The target is a helix-turn-helix transcriptional regulator from Macrococcus.

Target sequence: MDLIKPPNLKLKQYMIEHDIKQKELAKVLGITQSLFSQKINENRSTFSLEEVRLLCAYLGLNMHEYFFEENVPKLGLKIKED

Starting antibody Fv, with heavy chain (HC) and light chain (LC) each numbered sequentially: VH: QVQLQESGAEVMKPGASVKISCKATGYTSNKLFIEWVKQRPGHGLEWIGEIVMLFWYTYYNEKFKGKATFTADTSSNTAYMQLSSLTSEDSAVYYCARMFTSPGYWGQGTTLTVSS VL: DIELTQSPATLSVTPGDSVSLSCRASQSIEDDLHWYQQKSHESPRLLIKYATRLISGIPSRFSGSGSGTDFTLSINSVETEDFGMYFCQQVDDNPNTFGGGTKLEIK

A model of the two together, with the target as the first chain:
């Protein structure tokens, strides 16, 4: 059971499944890859609403599903493997 | 399946302007990211720039600033590129493309001929 | 702008030969390189993204290698439908420039 979830997990999973690099999405947002990494990991930065709208428009994603369904507080935990 | 359908071939006189269309069909994403590419024999492929239809986000290669202008009609999922002040160097095949996903998608190309 | 130099300009081969096409970048672009095929009177088709990642539906005889500045597209046992132009494109920085192309033609 996961007690802590990484930020933007659905987006990260989508990027892995579709071979989408952070550089590609950073280009869409007009920011550096370093800043994109900070935003996607919520390391002293987060995506603005405009950035969320741009990412969802570019990728064809449902904004509510990928950015607003996470009502569980962010928790730190290593994933248990069976 | 996604298809990008460009407008037909054009023959234009120097000094005129032309507007090339690129209509996306077969996919529900009405928030298209469209890139534009120029191809001339001997000059290969040149990236002109890009547009995100929904947010009016555009970026132009400096080489084409002032030459190309991107617009869009989100209700018809159509992107447009206008080329102004045409010269013989603008004679080329112009592609619209959607390269953000795998596989990428390219229009069939629009041949522009500029001659007196 | 990042320049991409493709070599050779033309490569003449017999079906069944294995070939390698080169693309060299003027500065490091990591693995941010795509390969395209363009047959006569057709639009380009993406073969490989990010230097090595074969696009779904592209035959496995195509492969890509390299990183940094030197990249190679390999075709193992060329088939008749493989003749045409091959372009590389860098996607590391805007403008996303293309190489000049390599023409693969029948000997």
């Amino acid at each position: 059971m996961d007690l802590i979830k990484p930020p933007n997990l659905k987006l990260k999973q989508y990027m892995i499944e579709h071979d989408i690099k952070q550089k590609e999405l950073a280009k869409v947002l007009g920011i550096t890859q370093s800043l994109f990494s900070q935003k996607i990991n919520e390391n002293r930065s987060t995506f603005s609403l405009e950035e969320v709208r741009l990412l969802c428009a570019y990728l064809g994603l449902n904004m509510h599903e990928y950015f607003f369904e996470e009502n569980v507080p962010k928790l730190g935990l290593k994933i248990k493997e069976d | 399946q996604v298809q990008l359908q460009e407008s037909g071939a054009e023959v234009m006189k120097p000094g005129a302007s032309v507007k090339i269309s690129c209509k996306a069909t077969g996919y529900t994403s009405n928030k298209l990211f469209i890139e534009w590419v120029k191809q001339r024999p001997g000059h290969g492929l040149e990236w002109i720039g890009e547009i995100v239809m929904l947010f009016w986000y555009t970026y132009y290669n400096e080489k084409f600033k002032g030459k190309a202008t991107f617009t869009a009609d989100t209700s018809s999922n159509t992107a447009y590129m206008q080329l102004s002040s045409l010269t013989s160097e603008d004679s080329a095949v112009y592609y619209c493309a959607r390269m953000f996903t795998s596989p990428g998608y390219w229009g069939q190309g629009t041949t522009l001929t500029v001659s007196s | 702008d990042i320049e991409l130099t493709q070599s050779p300009a033309t490569l003449s081969v017999t079906p069944g030969d294995s070939v390698s096409l080169s693309c060299r970048a003027s500065q490091s672009i990591e693995d941010d390189l795509h390969w395209y095929q363009q047959k006569s009177h057709e639009s380009p088709r993406l073969l490989i993204k990010y230097a090595t990642r074969l696009i779904s539906g592209i035959p496995s005889r195509f492969s890509g290698s390299g990183s940094g500045t030197d990249f190679t597209l390999s075709i193992n046992s060329v088939e008749t439908e493989d003749f045409g132009m091959y372009f590389c494109q860098q996607v590391d920085d805007n403008p996303n420039t293309f190489g000049g192309g390599t023409k693969l033609e029948i000997k």

All structures and outcomes here are computed rather than measured, and binding is predicted from how a model rates the interface.

The first variant, HC E50V + HC F100L, is predicted to bind more weakly than the starting design. It removes an acid from CDR-H2 and replaces an aromatic ring in CDR-H3 with a smaller aliphatic group. The model cannot place either antibody reliably on the target, so no contact explains the drop. The starting design is the current lead.

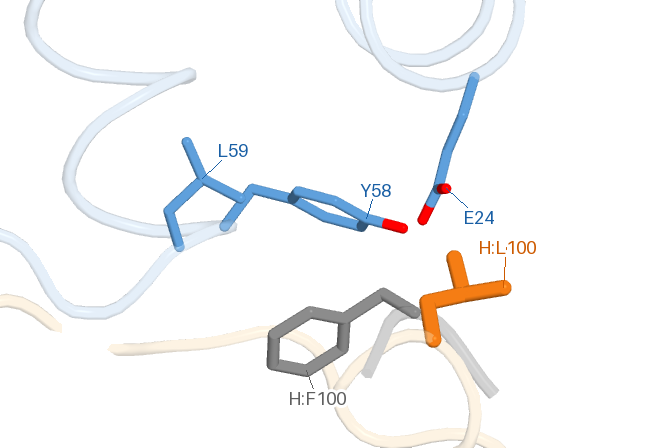
HC F100L near target E24, Y58 and L59, with the old side chain gray, the new one orange and target residues blue. Here and below, any dashes link polar atoms that lie close in one sampled model; only those that persist from model to model count as bonds in the text.

HC L54M + HC F100V + LC N94L also has lower predicted affinity than the current lead. The HC substitutions exchange one hydrophobic side chain for another, while CDR-L3 trades an amide for leucine. The binding geometry remains uncertain, and none of the three is kept.

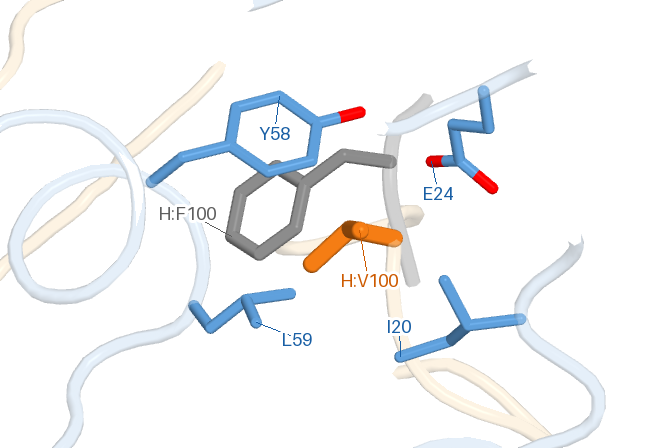
HC F100V with target I20, E24, Y58 and L59.

With HC F100P + LC N94D, predicted binding is about the same. Proline restricts the CDR-H3 backbone and aspartate adds negative charge to CDR-L3, but no dependable pose emerges in which to judge them. The current lead stays.

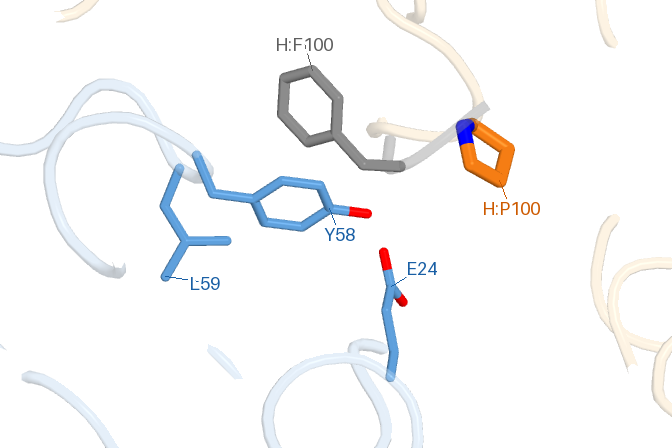
HC F100P beside target E24, Y58 and L59.

HC F100D + LC D31Y is less likely to bind, by the model. CDR-H3 gains an acid in place of a ring, and CDR-L1 makes the opposite trade. With the placement still unsettled, neither can be blamed individually.

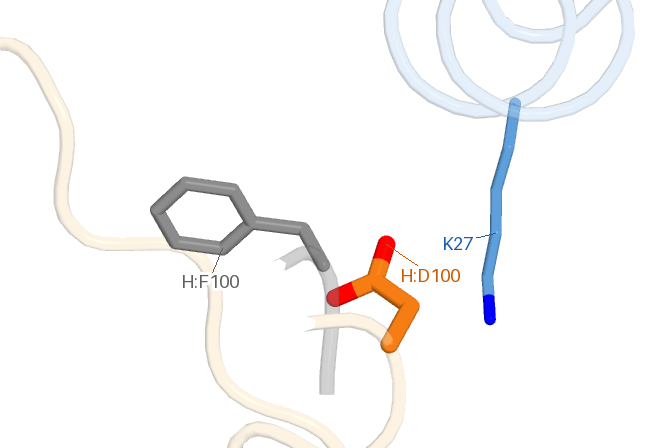
HC F100D and target K27, with the old binder overlaid on the new pose.

The model scores HC L54P + LC Y50S below the current lead. Both substitutions shrink side chains, in CDR-H2 and CDR-L2 respectively, leaving less surface to bury. That may matter, but there are no trustworthy contacts to confirm it.

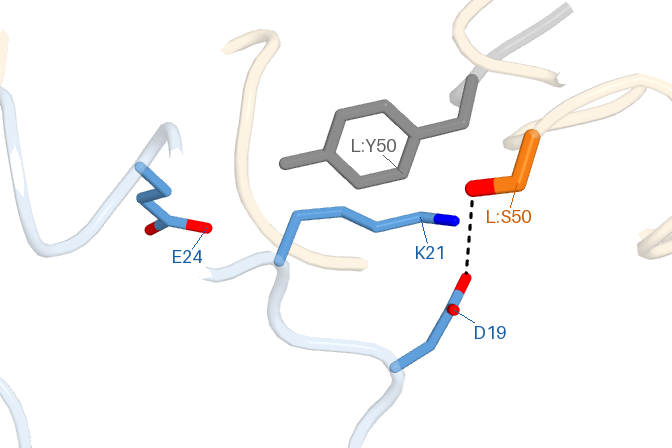
LC Y50S with target D19, K21 and E24.

Predicted affinity is lower for LC D31E + LC R53I + LC D92G. An acid in CDR-L1 grows longer, while CDR-L2 loses a positive charge and CDR-L3 a negative one. Again the model finds no convincing way to dock the antibody, so the cause is open.

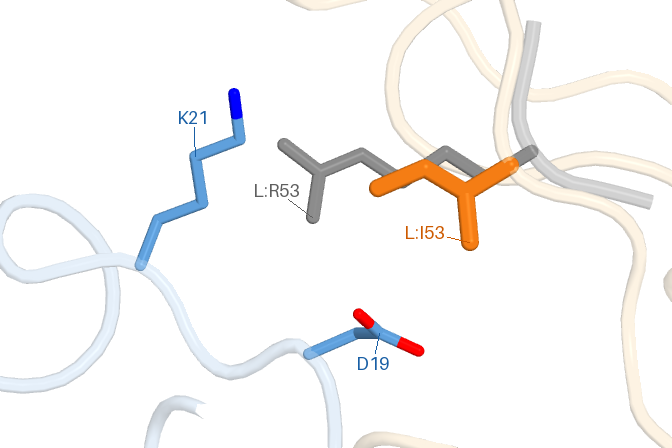
LC R53I near target D19 and K21.

HC F100M + LC K49H + LC Y50Q is predicted to bind more weakly. Two aromatic rings give way to flexible side chains, and a framework lysine beside CDR-L2 becomes a mostly neutral histidine. The pose is too uncertain to interpret, and the starting design remains the current lead.

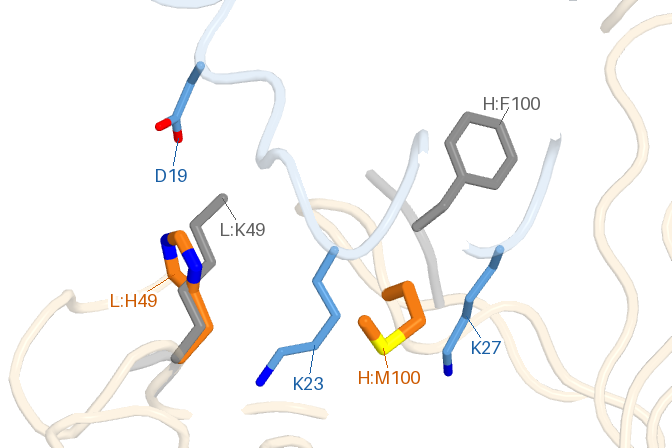
HC F100M and LC K49H with target D19, K23 and K27, the old binder superposed on the new pose.

HC K31R + HC T101N is predicted to bind more tightly and becomes the current lead. A confident pose now appears. HC R31, in CDR-H1, forms a salt bridge with target E24 and lies against target I20, Y58 and L59, while its backbone hydrogen bonds to that of Y58. Arginine keeps lysine's charge but ends in a broad, flat group with more hydrogen bond donors, which plausibly suits this mix of acidic and hydrophobic neighbors. HC N101, in CDR-H3, makes no lasting contact. Arginine is thus the likelier contributor, although the two are not tested separately.

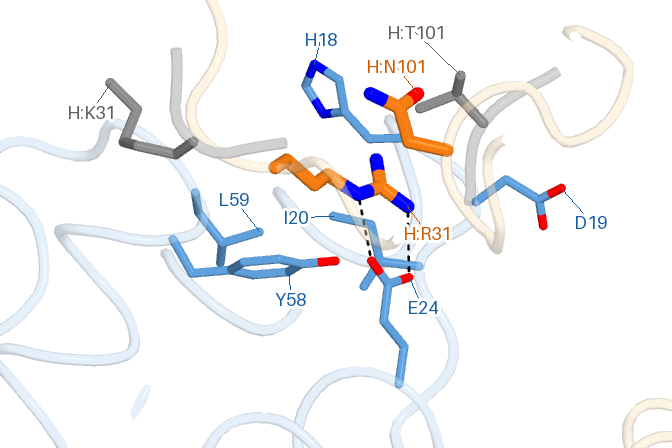
HC K31R and HC T101N with target H18, D19, I20, E24, Y58 and L59, the old binder overlaid on the new pose.

Predicted affinity is much higher with HC L32D + HC Y57R + LC N94D, and all three are carried forward. In CDR-H2, HC Y57 rests on target K27, whereas arginine hydrogen bonds to the backbone of target V28 and lies along target L29 and G30. This is where a helix ends, and carbonyls exposed at such ends are natural partners for a positive donor. At LC 94, a hydrogen bond to target K27 becomes a salt bridge. HC 32 only grazes target Y58, before and after.

Nearby, HC V52 and HC F55 settle against target V28, and HC Y59 gains a hydrogen bond to the backbone of target K27. HC R31 loses its packing on target L59, and LC D92 loses a backbone hydrogen bond to target K23. Credit belongs to the combination, especially as LC N94D brought no predicted gain alongside HC F100P.

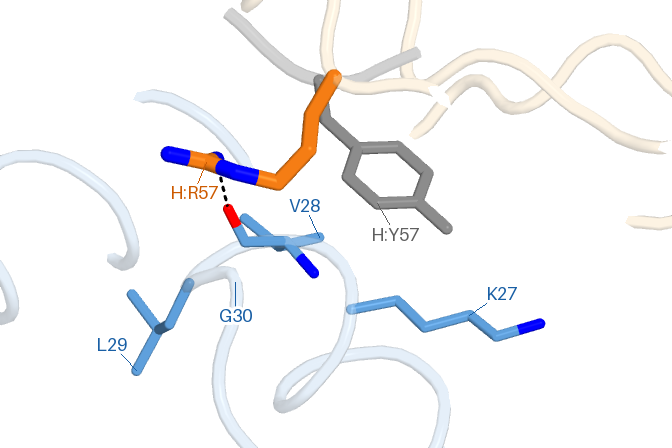
HC Y57R with target K27, V28, L29 and G30.

HC F55N + HC P103G scores above the current lead in the model and replaces it. The ring of HC F55 sits against target V28 and L54, while asparagine instead hydrogen bonds to the V28 backbone. A small, neutral donor may serve this helix end better than hydrophobic cover does. HC 103, in CDR-H3, has no stable contact as either residue, though glycine could help indirectly by freeing the loop.

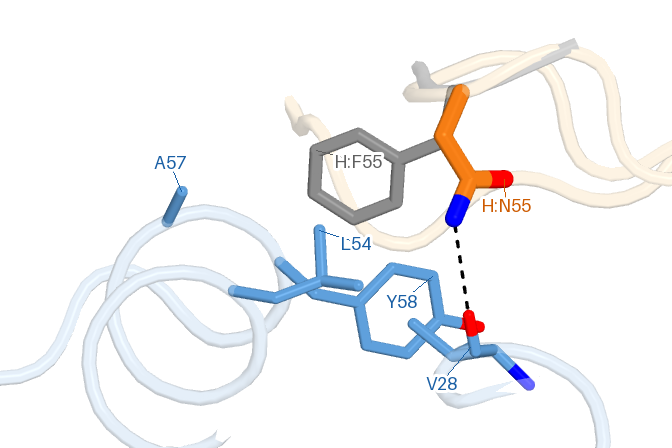
HC F55N among target V28, L54, A57 and Y58.

HC R31N + HC R57Y is predicted to bind more weakly and is set aside. In the current lead, HC R31 hydrogen bonds to the backbones of target H18 and D19, besides contacting target I20, E24 and Y58. The shorter asparagine only packs on target Y58 and bonds to the backbone of target A57, and neighboring HC N30 loses its own contacts with those two residues. Tyrosine at HC 57 covers target V28, L29 and G30 but lacks the backbone hydrogen bond. Both positions keep some packing, which suggests that the arginines' polar contacts matter.

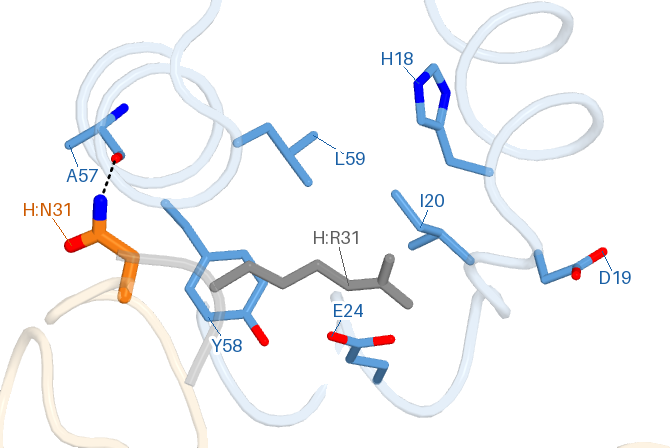
HC R31N with target H18, D19, I20, E24, A57, Y58 and L59.

By the model, HC L54N + HC R57P + LC D31P is far less likely to bind. HC L54 nestles against target L54, A57 and Y58, a hydrophobic patch with which asparagine makes no steady contact. Proline at HC 57 has no hydrogen bond to donate and merely brushes target K27 and V28. Proline at LC 31 gives up a salt bridge with target K21. The pose shifts, and HC N30 and HC R31 lose contacts too, so the damage cannot be assigned to one site.

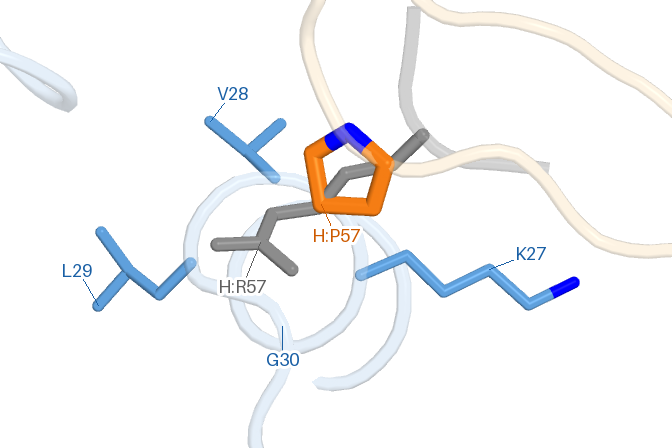
HC R57P beside target K27, V28, L29 and G30.

Predicted affinity is lower for HC N55Y + LC Y50N + LC D92E. Tyrosine at HC 55 packs on target V28 and L54, and its hydrogen bond goes to the L54 backbone instead of V28. LC 50 exchanges ring packing on target D19 and K21 for a hydrogen bond to D19. At LC 92, aspartate forms a salt bridge with target K23, which glutamate hardly reaches despite being longer. Keeping a charge need not keep its geometry.

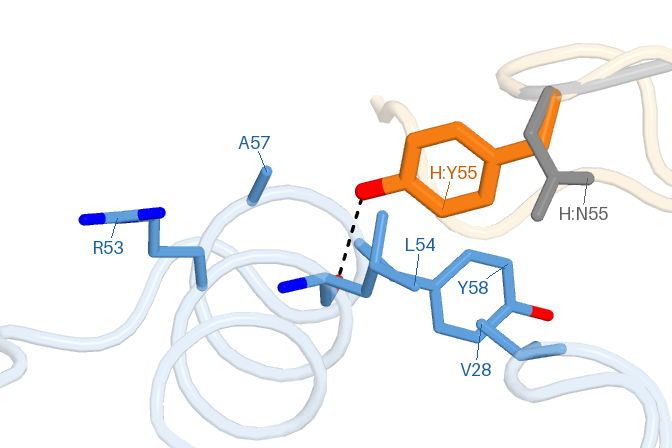
HC N55Y with target V28, R53, L54, A57 and Y58.

HC N55D + LC R53L is predicted to bind much more weakly. Aspartate resembles asparagine in shape, but its side chain cannot donate to the carbonyl of target V28, and HC 55 loses contact. LC R53 lies against target D19 and forms a salt bridge with it, whereas leucine only skims target I16. The antibody adopts a different pose, perhaps because both polar anchors are gone.

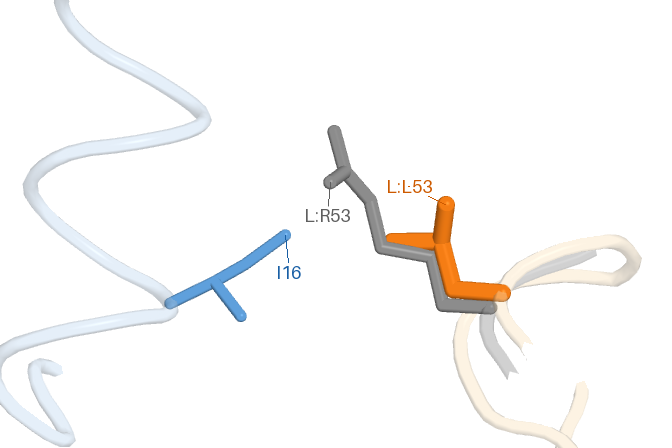
LC R53L and target I16, with the old binder superposed on the new pose.

The model puts HC E50Y + HC R57V far below the current lead. Tyrosine at HC 50 still packs on target K27 but cannot replace glutamate's salt bridge. Valine at HC 57 is short and nonpolar, and scarcely meets target K27 and V28. HC Y59 also loses its packing and hydrogen bond at target K27. Packing alone appears to be a poor substitute for the polar network around this lysine.

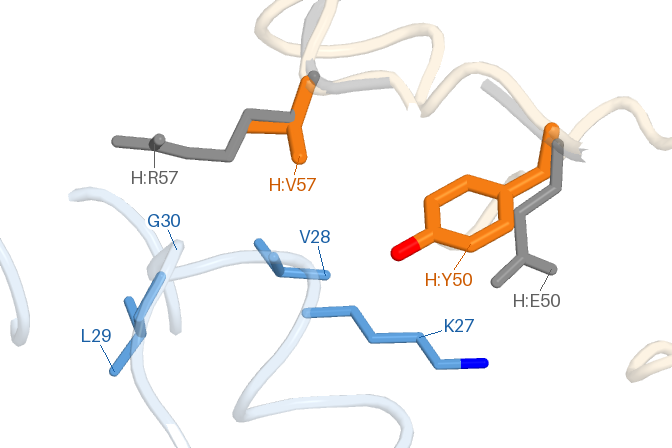
HC R57V and HC E50Y with target K27, V28, L29 and G30.

With HC R31Y + HC Y59G, predicted affinity falls sharply. Tyrosine at HC 31 makes only glancing contact with target Y58, so bulk does not seem to replace arginine's charge and reach. Glycine at HC 59, in CDR-H2, gives up both the packing on target K27 and the hydrogen bond to its backbone. The losses spread: HC N30 and HC R57 lose hydrogen bonds to the target backbone, and HC F33 comes off target Y58.

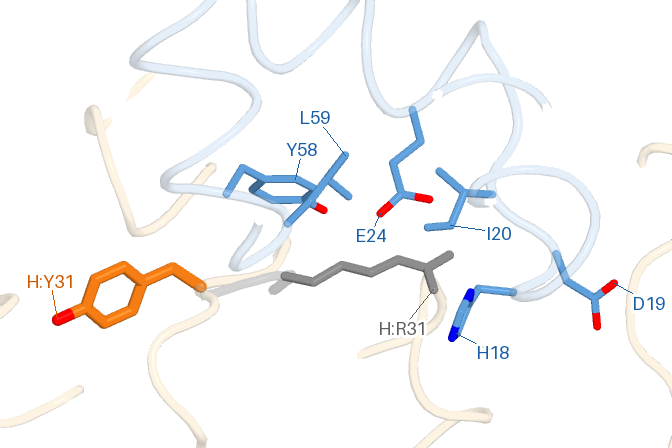
HC R31Y with target H18, D19, I20, E24, Y58 and L59.

HC R31I + LC Y50Q is much less likely to bind, according to the model. Isoleucine keeps only a faint contact with target Y58, and HC N30 again loses its hold. Glutamine at LC 50 just grazes target K21, where tyrosine covers both K21 and D19. Around target K23, LC V91 gains a backbone hydrogen bond and LC D94 a salt bridge, while LC D32 loses its salt bridge. This reshuffling apparently cannot offset the losses.

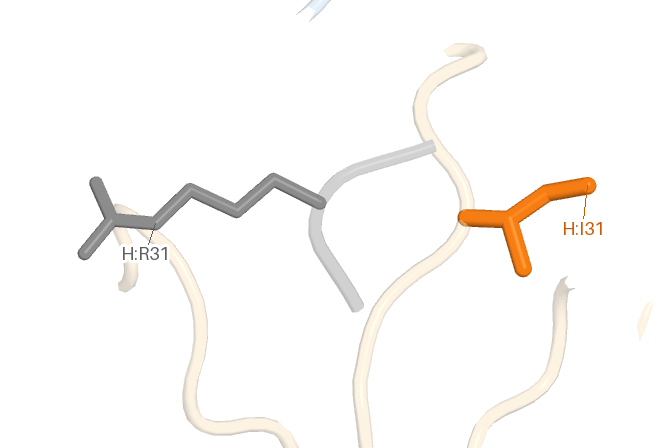
HC R31I with the old binder overlaid on the new pose, and no target residue near enough to draw.

HC V52Y + HC Y59G is predicted to bind far more weakly. In CDR-H2, tyrosine at HC 52 packs on target V28 and Y58, which valine only brushes, but glycine at HC 59 again abandons target K27. HC R57 and LC D92 gain hydrogen bonds involving backbone atoms. HC R31 picks up packing on target A57 but loses its bond to target H18, and HC N30 loses its contacts. Both variants containing HC Y59G fare much worse in the model, which points to the value of that tyrosine without isolating it.

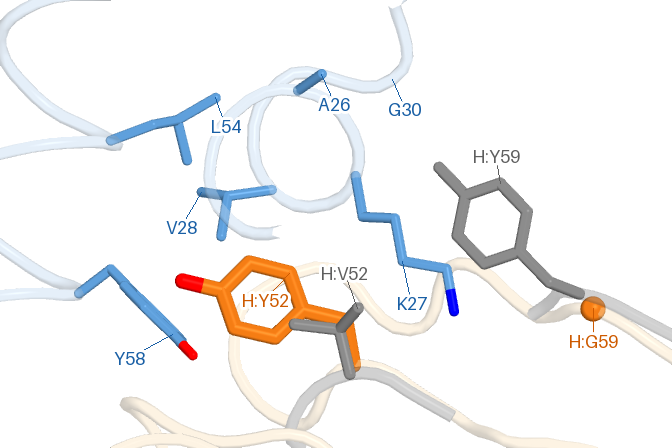
HC V52Y and HC Y59G with target A26, K27, V28, G30, L54 and Y58.

The best design overall carries HC K31R + HC L32D + HC F55N + HC Y57R + HC T101N + HC P103G + LC N94D. It has a confidently modelled interface and is predicted to bind far more tightly than the starting design.

Its sequence: VH: QVQLQESGAEVMKPGASVKISCKATGYTSNRDFIEWVKQRPGHGLEWIGEIVMLNWRTYYNEKFKGKATFTADTSSNTAYMQLSSLTSEDSAVYYCARMFNSGGYWGQGTTLTVSS VL: DIELTQSPATLSVTPGDSVSLSCRASQSIEDDLHWYQQKSHESPRLLIKYATRLISGIPSRFSGSGSGTDFTLSINSVETEDFGMYFCQQVDDDPNTFGGGTKLEIK

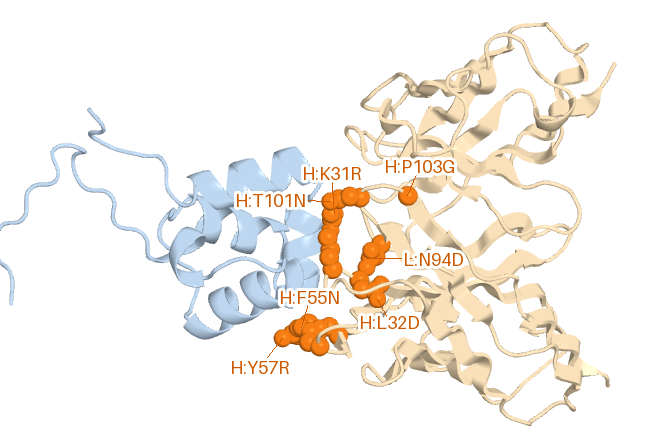
The whole final complex, with the target pale blue, the binder pale orange and side chains that differ from the start as orange spheres.

The predictions favor an interface carried by CDR-H1, CDR-H2 and the light chain, with little direct part for CDR-H3. They favor arginine at HC 31, to reach target E24 and the backbone of target H18 and D19. Around the helix end at target K27 and V28, they favor hydrogen bond donors: asparagine at HC 55, arginine at HC 57 and tyrosine at HC 59. Target Y58 and its neighbors are covered by hydrophobic HC F33 and HC L54, with HC N30 bonding to the backbone of target A57.

The preferred charges complement the target's. HC E50 and LC D94 meet target K27, while LC D31, LC D32 and LC D92 meet target K21 and K23. Target D19 takes positive LC K49 and LC R53, with the ring of LC Y50 alongside.

Because substitutions come in groups, these single-position preferences are inferences. On that footing, the predictions argue against replacing either HC arginine, placing an acid at HC 55, stripping the ring from HC 59 or LC 50, lengthening the acid at LC 92, or trading salt bridges for bulk.